The target is a SAF domain-containing protein from Eubacteriales, possibly a single domain of it.

Target sequence: MTVTGLIINQDKDTAAVVAEEVKKGDVVLCRRGSEILEIPALEDIPAYHKISLRDMKKGESVIKYGEAIGRLLEDVGCGGYIHIHNLGRMEEREKG

Starting minibinder: GNILKLFMKEKKMLLKVILKKEGVTVKNIIEEVQKIIENEKKDNSNKELRDLSMKVISKGKNSITIEIRAGNEIFILEVDKEESTVKATQIIQ

Folding the sequences together gives this model.
Amino acid sequence: MTVTGLIINQDKDTAAVVAEEVKKGDVVLCRRGSEILEIPALEDIPAYHKISLRDMKKGESVIKYGEAIGRLLEDVGCGGYIHIHNLGRMEEREKG
Amino acid sequence: GNILKLFMKEKKMLLKVILKKEGVTVKNIIEEVQKIIENEKKDNSNKELRDLSMKVISKGKNSITIEIRAGNEIFILEVDKEESTVKATQIIQ
Repeated sequence: MTVTGLIINQDKDTAAVVAEEVKKGDVVLCRRGSEILEIPALEDIPAYHKISLRDMKKGESVIKYGEAIGRLLEDVGCGGYIHIHNLGRMEEREKG
Repeated sequence: GNILKLFMKEKKMLLKVILKKEGVTVKNIIEEVQKIIENEKKDNSNKELRDLSMKVISKGKNSITIEIRAGNEIFILEVDKEESTVKATQIIQ
């Protein structure tokens, strides 16, 4: 099944928002300029939640709206679900 | 700031996608906006989106007007199902 994904800052964003519920294996279609990216979902993603546009490593900043919105607490592959369970705050430099 | 404007631009685009689905009703649109707002309230990575709330201002057969408030900033979201249009206008208090 195909689902629309929206990329707001097409130059910088590493995550898109999905316009409806995504099931594992669905293809999320994201328009980037004149191209359409096809992102197979690695897992279920609720409507209006974030999907990763590329392979990202623990500690990398997730960019949305052209700005860092948090740092990953775990590796997330292209098509992976990004939400509060794996997205840490940008303001905390370290916390044991 | 600019994050709130981009947030509203994004949600306007999401609603346009929703409006293209067959059988969508005004009730469905209200429910989807509520889901969007609740999701953003749980997302602690964007502190500029604090105190998000929504209130239905008017509801017609094919249209709805929703107030979205974030702190002191107010946006009026106007959705027309028949024309498939979404307008988001910032109100200066």

All structures and binding outcomes here are model predictions, so experiments might show something different.

Would Lys11Gln + Lys42Glu tighten or loosen the binder's grip on the target?

Prediction: Loosen it greatly, leaving no reliable pose. Binder Lys11, in helix 1, sits near the like-charged target Lys64, and binder Lys42, in helix 2, only grazes target Ile84. These contacts do not explain the loss, and the starting design stays.

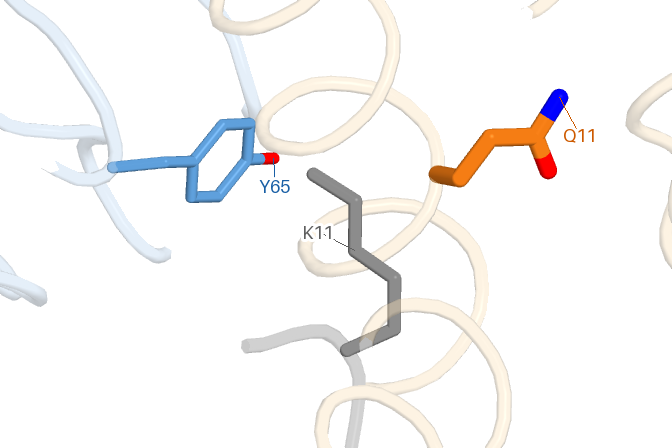
Lys11Gln near target Tyr65, overlaid on the earlier pose, with the old side chain gray, the new one orange and the target blue. Dashes in these pictures mark polar contacts in a single prediction; the text follows the consensus of the predictions, so the two can differ.

Does binding rise after Val17Ile + Lys35Arg?

Prediction: No, it falls sharply. Binder Val17 rests on target Ala19, and binder Lys35 brushes target Tyr48. Both changes keep the side chain's character while adding bulk, but no dependable pose emerges to show whether either causes crowding.

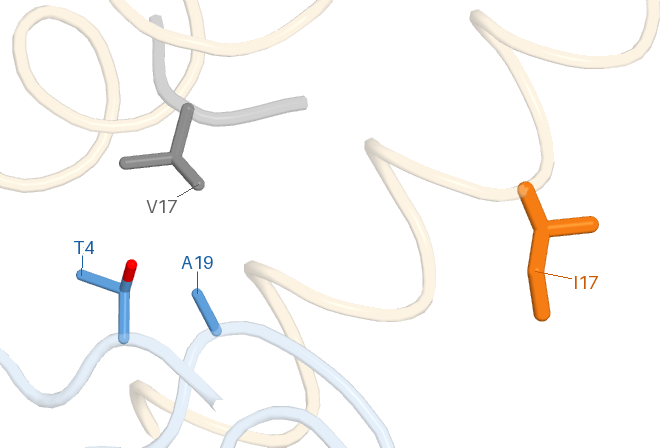
Val17Ile overlaid on the earlier pose, with target Thr4 and Ala19.

Is Glu32Lys + Asn39His a gain or a loss for binding?

Prediction: Seemingly a loss. In helix 2, binder Glu32 hydrogen-bonds to target Tyr48, while binder Asn39 bonds to that residue's backbone and to target His49. Reversing one charge and introducing a ring could disturb these bonds, though the variant's placement is uncertain.

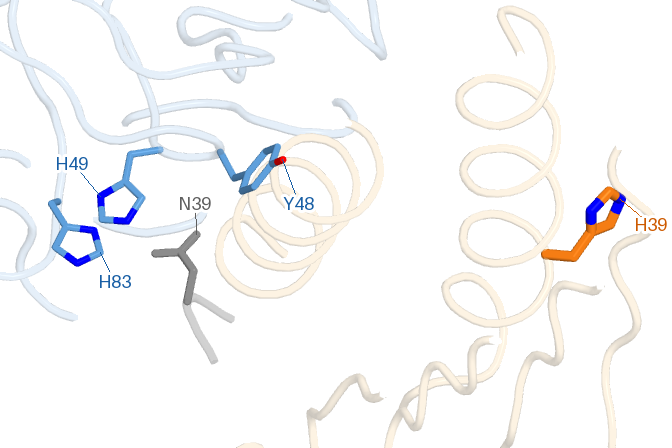
Asn39His overlaid on the earlier pose, with target Tyr48, His49 and His83.

What's the binding verdict on Glu10Asp + Ile18Val?

Prediction: Unfavorable, with much weaker binding and no settled pose. Binder Glu10 forms a salt bridge with target Lys64 and a hydrogen bond with target Tyr65, while binder Ile18 leans on target Tyr48. Each replacement is one carbon smaller and may fall short of its partners.

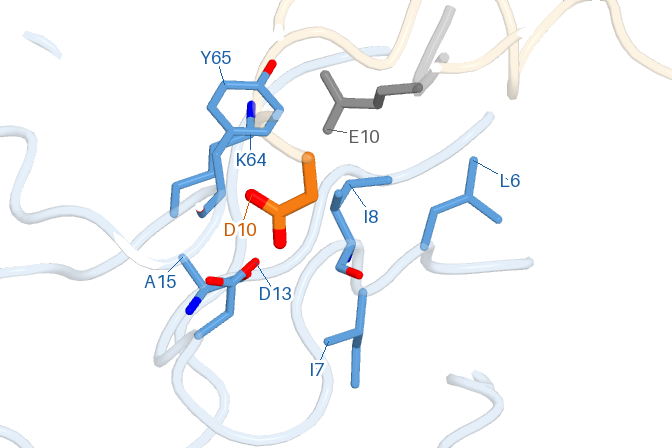
Glu10Asp overlaid on the earlier pose, with target residues including Ile8, Lys64 and Tyr65.

Would Glu10Thr + Leu14Ile tighten or loosen the grip?

Prediction: Loosen it severely, with no trustworthy pose. Threonine lacks the charge for the salt bridge to target Lys64. Binder Leu14 nestles among target Leu6, Val17, Ala19 and Tyr48, where isoleucine's earlier branching may fit poorly. Either change could be responsible.

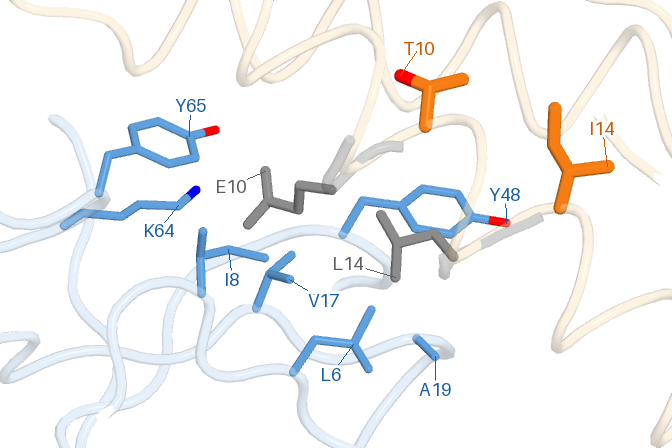
Glu10Thr + Leu14Ile overlaid on the earlier pose, with target residues including Leu6, Tyr48 and Lys64.

Does binding rise after Phe7Gln + Val17Asn?

Prediction: No, it drops steeply, and the pose becomes uncertain. Binder Phe7 lightly touches target Tyr65, and binder Val17 covers target Ala19. Making both polar probably removes useful hydrophobic surface from helix 1.

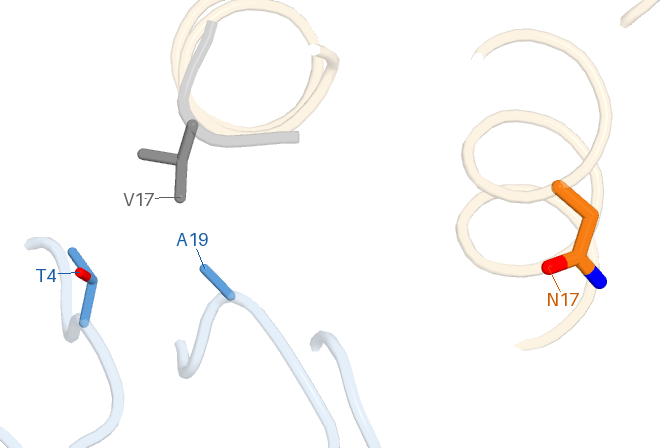
Val17Asn overlaid on the earlier pose, with target Thr4 and Ala19.

Is Glu32Asn a gain or a loss?

Prediction: Seemingly a large loss. Binder Glu32 both lies against target Tyr48 and hydrogen-bonds to it. This change alone leaves no reliable pose, suggesting that the contact needs glutamate's reach, its charge or both.

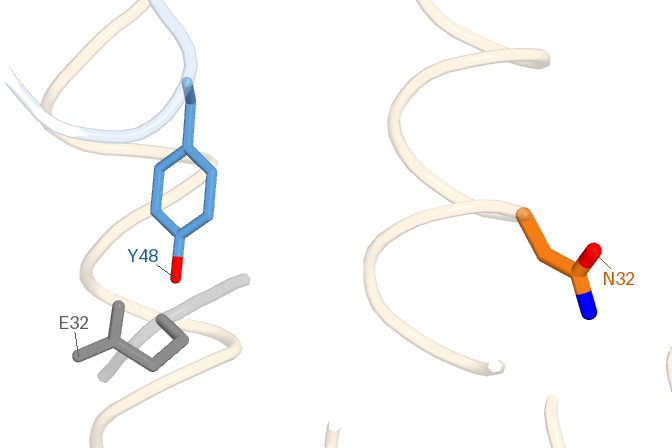
Glu32Asn overlaid on the earlier pose, with target Tyr48.

What's the verdict on Lys42Glu + Asp43Ser?

Prediction: Favorable, with much stronger binding. Where lysine only grazed target Ile84, binder Glu42 packs against it and hydrogen-bonds to target His83. Binder Ser43 replaces a salt bridge to target Lys50 with a hydrogen bond. Binder Lys11 and Glu40 also gain bonds to target Tyr65, and binder Asn39 to target His83.

This wider network may explain the gain, though Lys42Glu also appeared in the first variant and cannot be credited alone. Both changes carry forward in the best design so far.

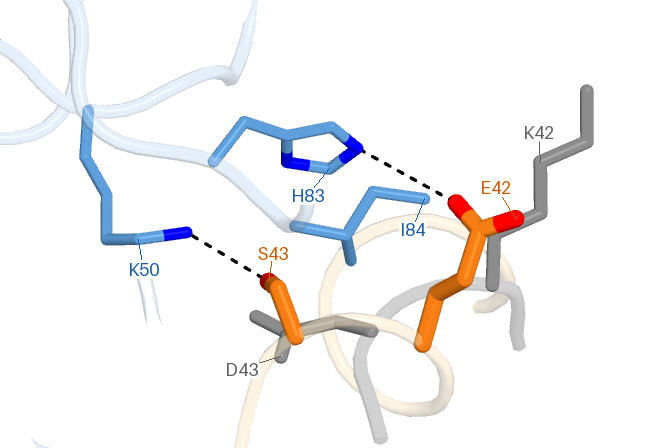
Lys42Glu + Asp43Ser with target Lys50, His83 and Ile84.

Would Leu6Ile + Met13Phe tighten or loosen the grip?

Prediction: Loosen it greatly. Binder Ile6 keeps leucine's contacts with target Ile8 and Tyr65, and binder Phe13 adds target Thr4 to methionine's contact with target Leu6. However, binder Leu14 loses touch with target Leu6, so the new shapes may disrupt how helix 1 seats.

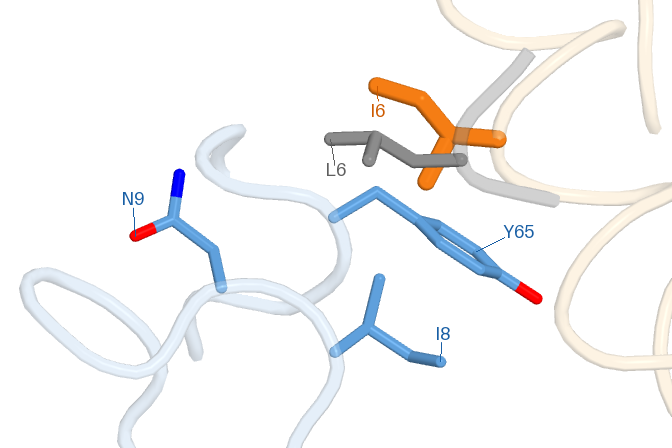
Leu6Ile with target Ile8, Asn9 and Tyr65.

Does binding rise after Val17Ile + Asn46Leu?

Prediction: Yes, it rises. Binder Ile17 stays on target Ala19. In the loop after helix 2, binder Asn46 hardly reached target Glu67, whereas leucine lies against both Glu67 and Ile69. That packing plausibly outweighs the hydrogen bond lost between binder Ser45 and the backbone of target Met90, though neither change is tested alone. Both join the best design so far.

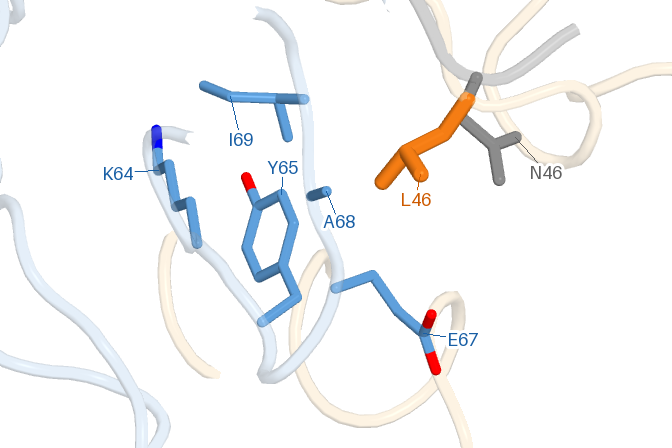
Asn46Leu with target residues including Glu67 and Ile69.

Is Glu83Lys a gain or a loss?

Prediction: Seemingly neither, a wash. This binder loop position has no lasting target contact with either charge. Binder Leu14 loses its contact with target Val17, apparently at little cost, and the change is not kept.

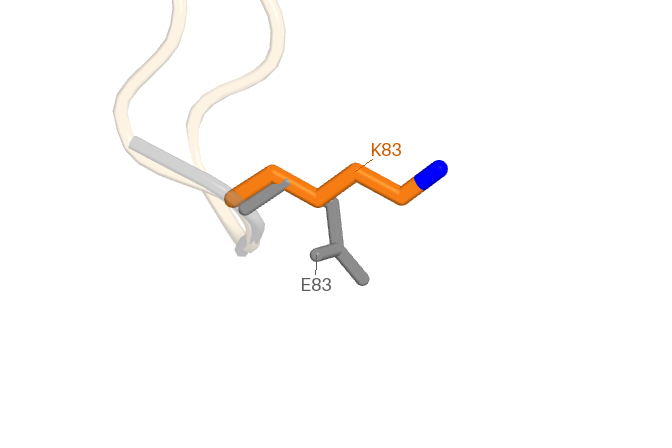
Glu83Lys, with no target residue close enough to draw.

What's the verdict on Lys35Glu + Asn44Thr?

Prediction: Unfavorable, with far weaker binding and no dependable pose. In the best design so far, binder Lys35 lies against target Tyr48 and binder Asn44 against target Ile69. Glutamate may cover the tyrosine less well than lysine's long chain, but the pair leaves the cause open.

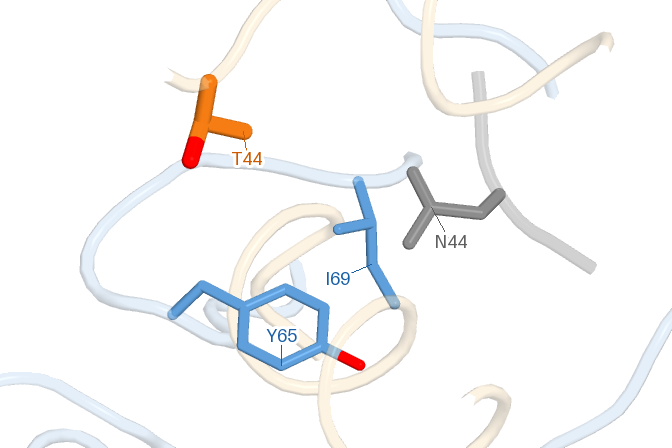
Asn44Thr overlaid on the earlier pose, with target Tyr65 and Ile69.

Would Leu14Val + Glu42Lys tighten or loosen the grip?

Prediction: Loosen it greatly. Binder Val14 retains target Tyr48 but gives up target Leu6, Val17 and Ala19. Binder Glu42 now only skims target His83 and Ile84, and lysine skims just Ile84. Other contacts shift both ways, but the underfilled hydrophobic patch seems the likelier cause.

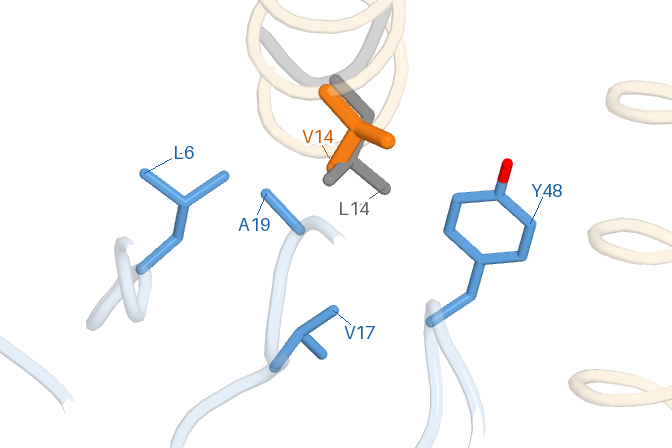
Leu14Val with target Leu6, Val17, Ala19 and Tyr48.

Does binding rise after Glu10Arg?

Prediction: No, it falls sharply. Binder Arg10 still touches target Ile8 and Val17, but it puts a positive charge beside target Lys64 in place of the salt bridge. Binder positions 10 and 11 also lose their hydrogen bonds to target Tyr65. Together with the aspartate and threonine variants, this suggests that both length and negative charge matter.

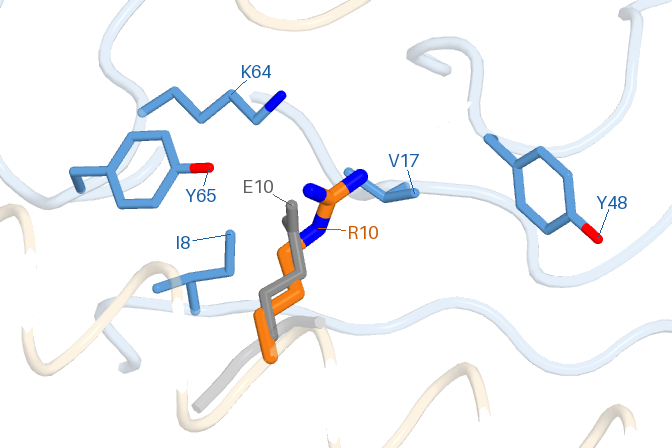
Glu10Arg with target residues including Lys64 and Tyr65.

Is Ile3Arg + Asn44Tyr a gain or a loss?

Prediction: Seemingly a heavy loss, with no clear pose. Binder Ile3, early in helix 1, rests on target Tyr65 and Glu67, and binder Asn44 on target Ile69. Either larger replacement might crowd this stretch of the target.

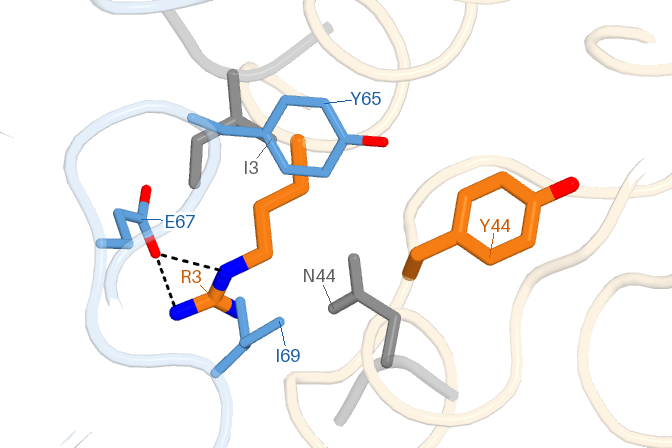
Ile3Arg + Asn44Tyr overlaid on the earlier pose, with target Tyr65, Glu67 and Ile69.

What's the verdict on Asn39Ala?

Prediction: Favorable, with stronger binding. Binder Asn39 touches target His49 and hydrogen-bonds to target His83 and the Tyr48 backbone. Alanine gives all this up and simply packs against Tyr48. Its small size and preference for helices may seat helix 2 better, which would also fit the earlier loss involving bulky histidine. It joins the best design so far.

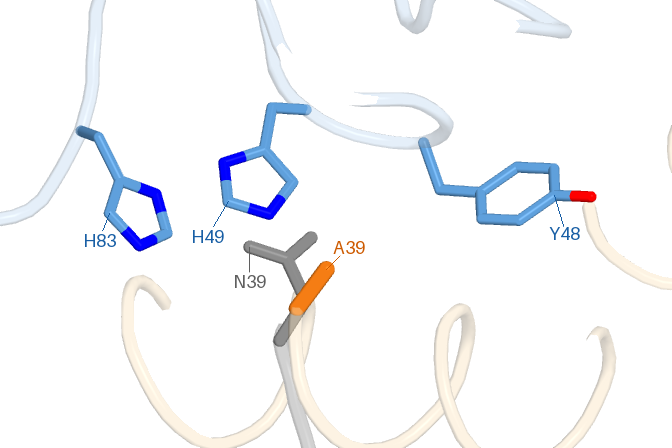
Asn39Ala with target Tyr48, His49 and His83.

Would Asn44Thr + Lys55Arg tighten or loosen the grip?

Prediction: Neither, likely. Binder Thr44 touches target Ile69 more lightly than asparagine, and binder Leu46 slips off target Glu67. Binder position 55, in strand 1, has no steady contact either way. Neither change is kept, but threonine's tolerance here points to Lys35Glu as the earlier problem, albeit in a slightly different design.

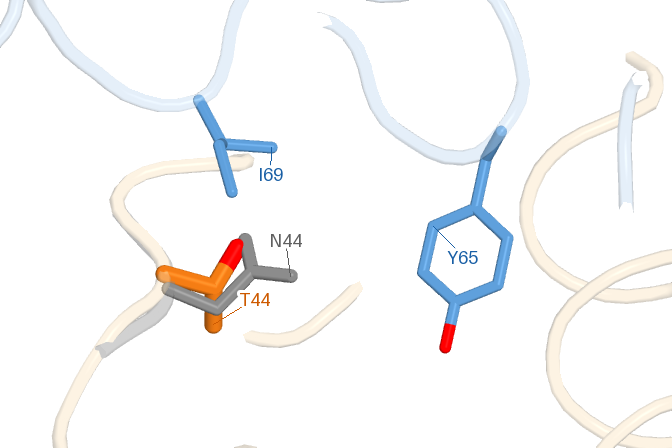
Asn44Thr with target Tyr65 and Ile69.

Does binding rise after Ser58Glu + Ala88Val?

Prediction: No, it stays about flat. These binder positions, in strands 1 and 4, make no lasting target contact before or after, so the added charge and bulk probably go unfelt. Neither is kept.

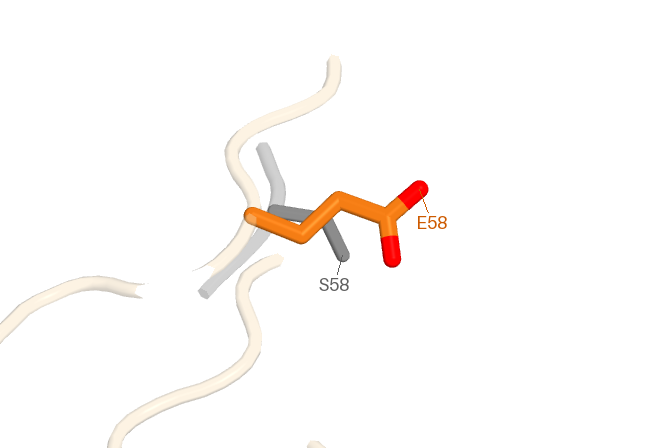
Ser58Glu, with no target residue close enough to draw.

Is Asp51Gln a gain or a loss?

Prediction: Seemingly a large loss, with no reliable pose. Binder Asp51 sits in a loop without steady target contact, so the interface offers no explanation. It might help shape the binder itself.

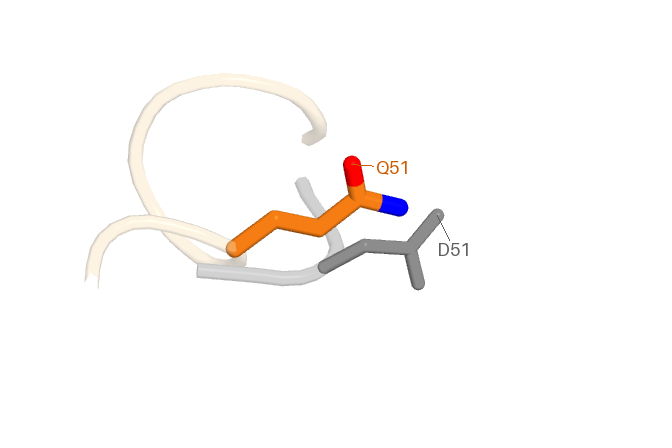
Asp51Gln overlaid on the earlier pose, with no target residue close enough to draw.

The best design overall carries Val17Ile + Asn39Ala + Lys42Glu + Asp43Ser + Asn46Leu. It is predicted to bind far better than the start, with a confidently modelled interface.

Final sequence: GNILKLFMKEKKMLLKIILKKEGVTVKNIIEEVQKIIEAEKESNSLKELRDLSMKVISKGKNSITIEIRAGNEIFILEVDKEESTVKATQIIQ

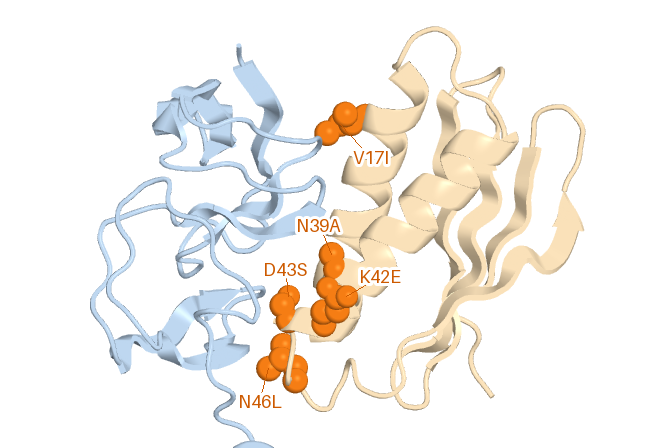
The final complex, with the target pale blue, the binder pale orange and the changed side chains as orange spheres.

The predictions favor a binder that surrounds target Tyr48 and Tyr65 with two helices. On helix 1, they favor glutamate at position 10 for target Lys64 and Tyr65, and leucine at 14 for target Leu6, Val17, Ala19 and Tyr48, flanked by hydrophobic side chains at 3, 6, 7, 13, 17 and 18. On helix 2, binder Glu32, Lys35, Ile36 and a small Ala39 cover target Tyr48, while binder Glu40, Glu42 and Ser43 supply polar partners for target Lys64, His83 and Lys50, respectively. In the following loop, leucine at 46 suits target Glu67 and Ile69.

They disfavor a positive charge at binder position 10, asparagine at 32 and glutamine at 51. On the weaker evidence of paired changes, it also seems best to avoid shortening Glu10, putting valine or isoleucine at 14, making helix 1's hydrophobic face polar, or placing an acid at 35.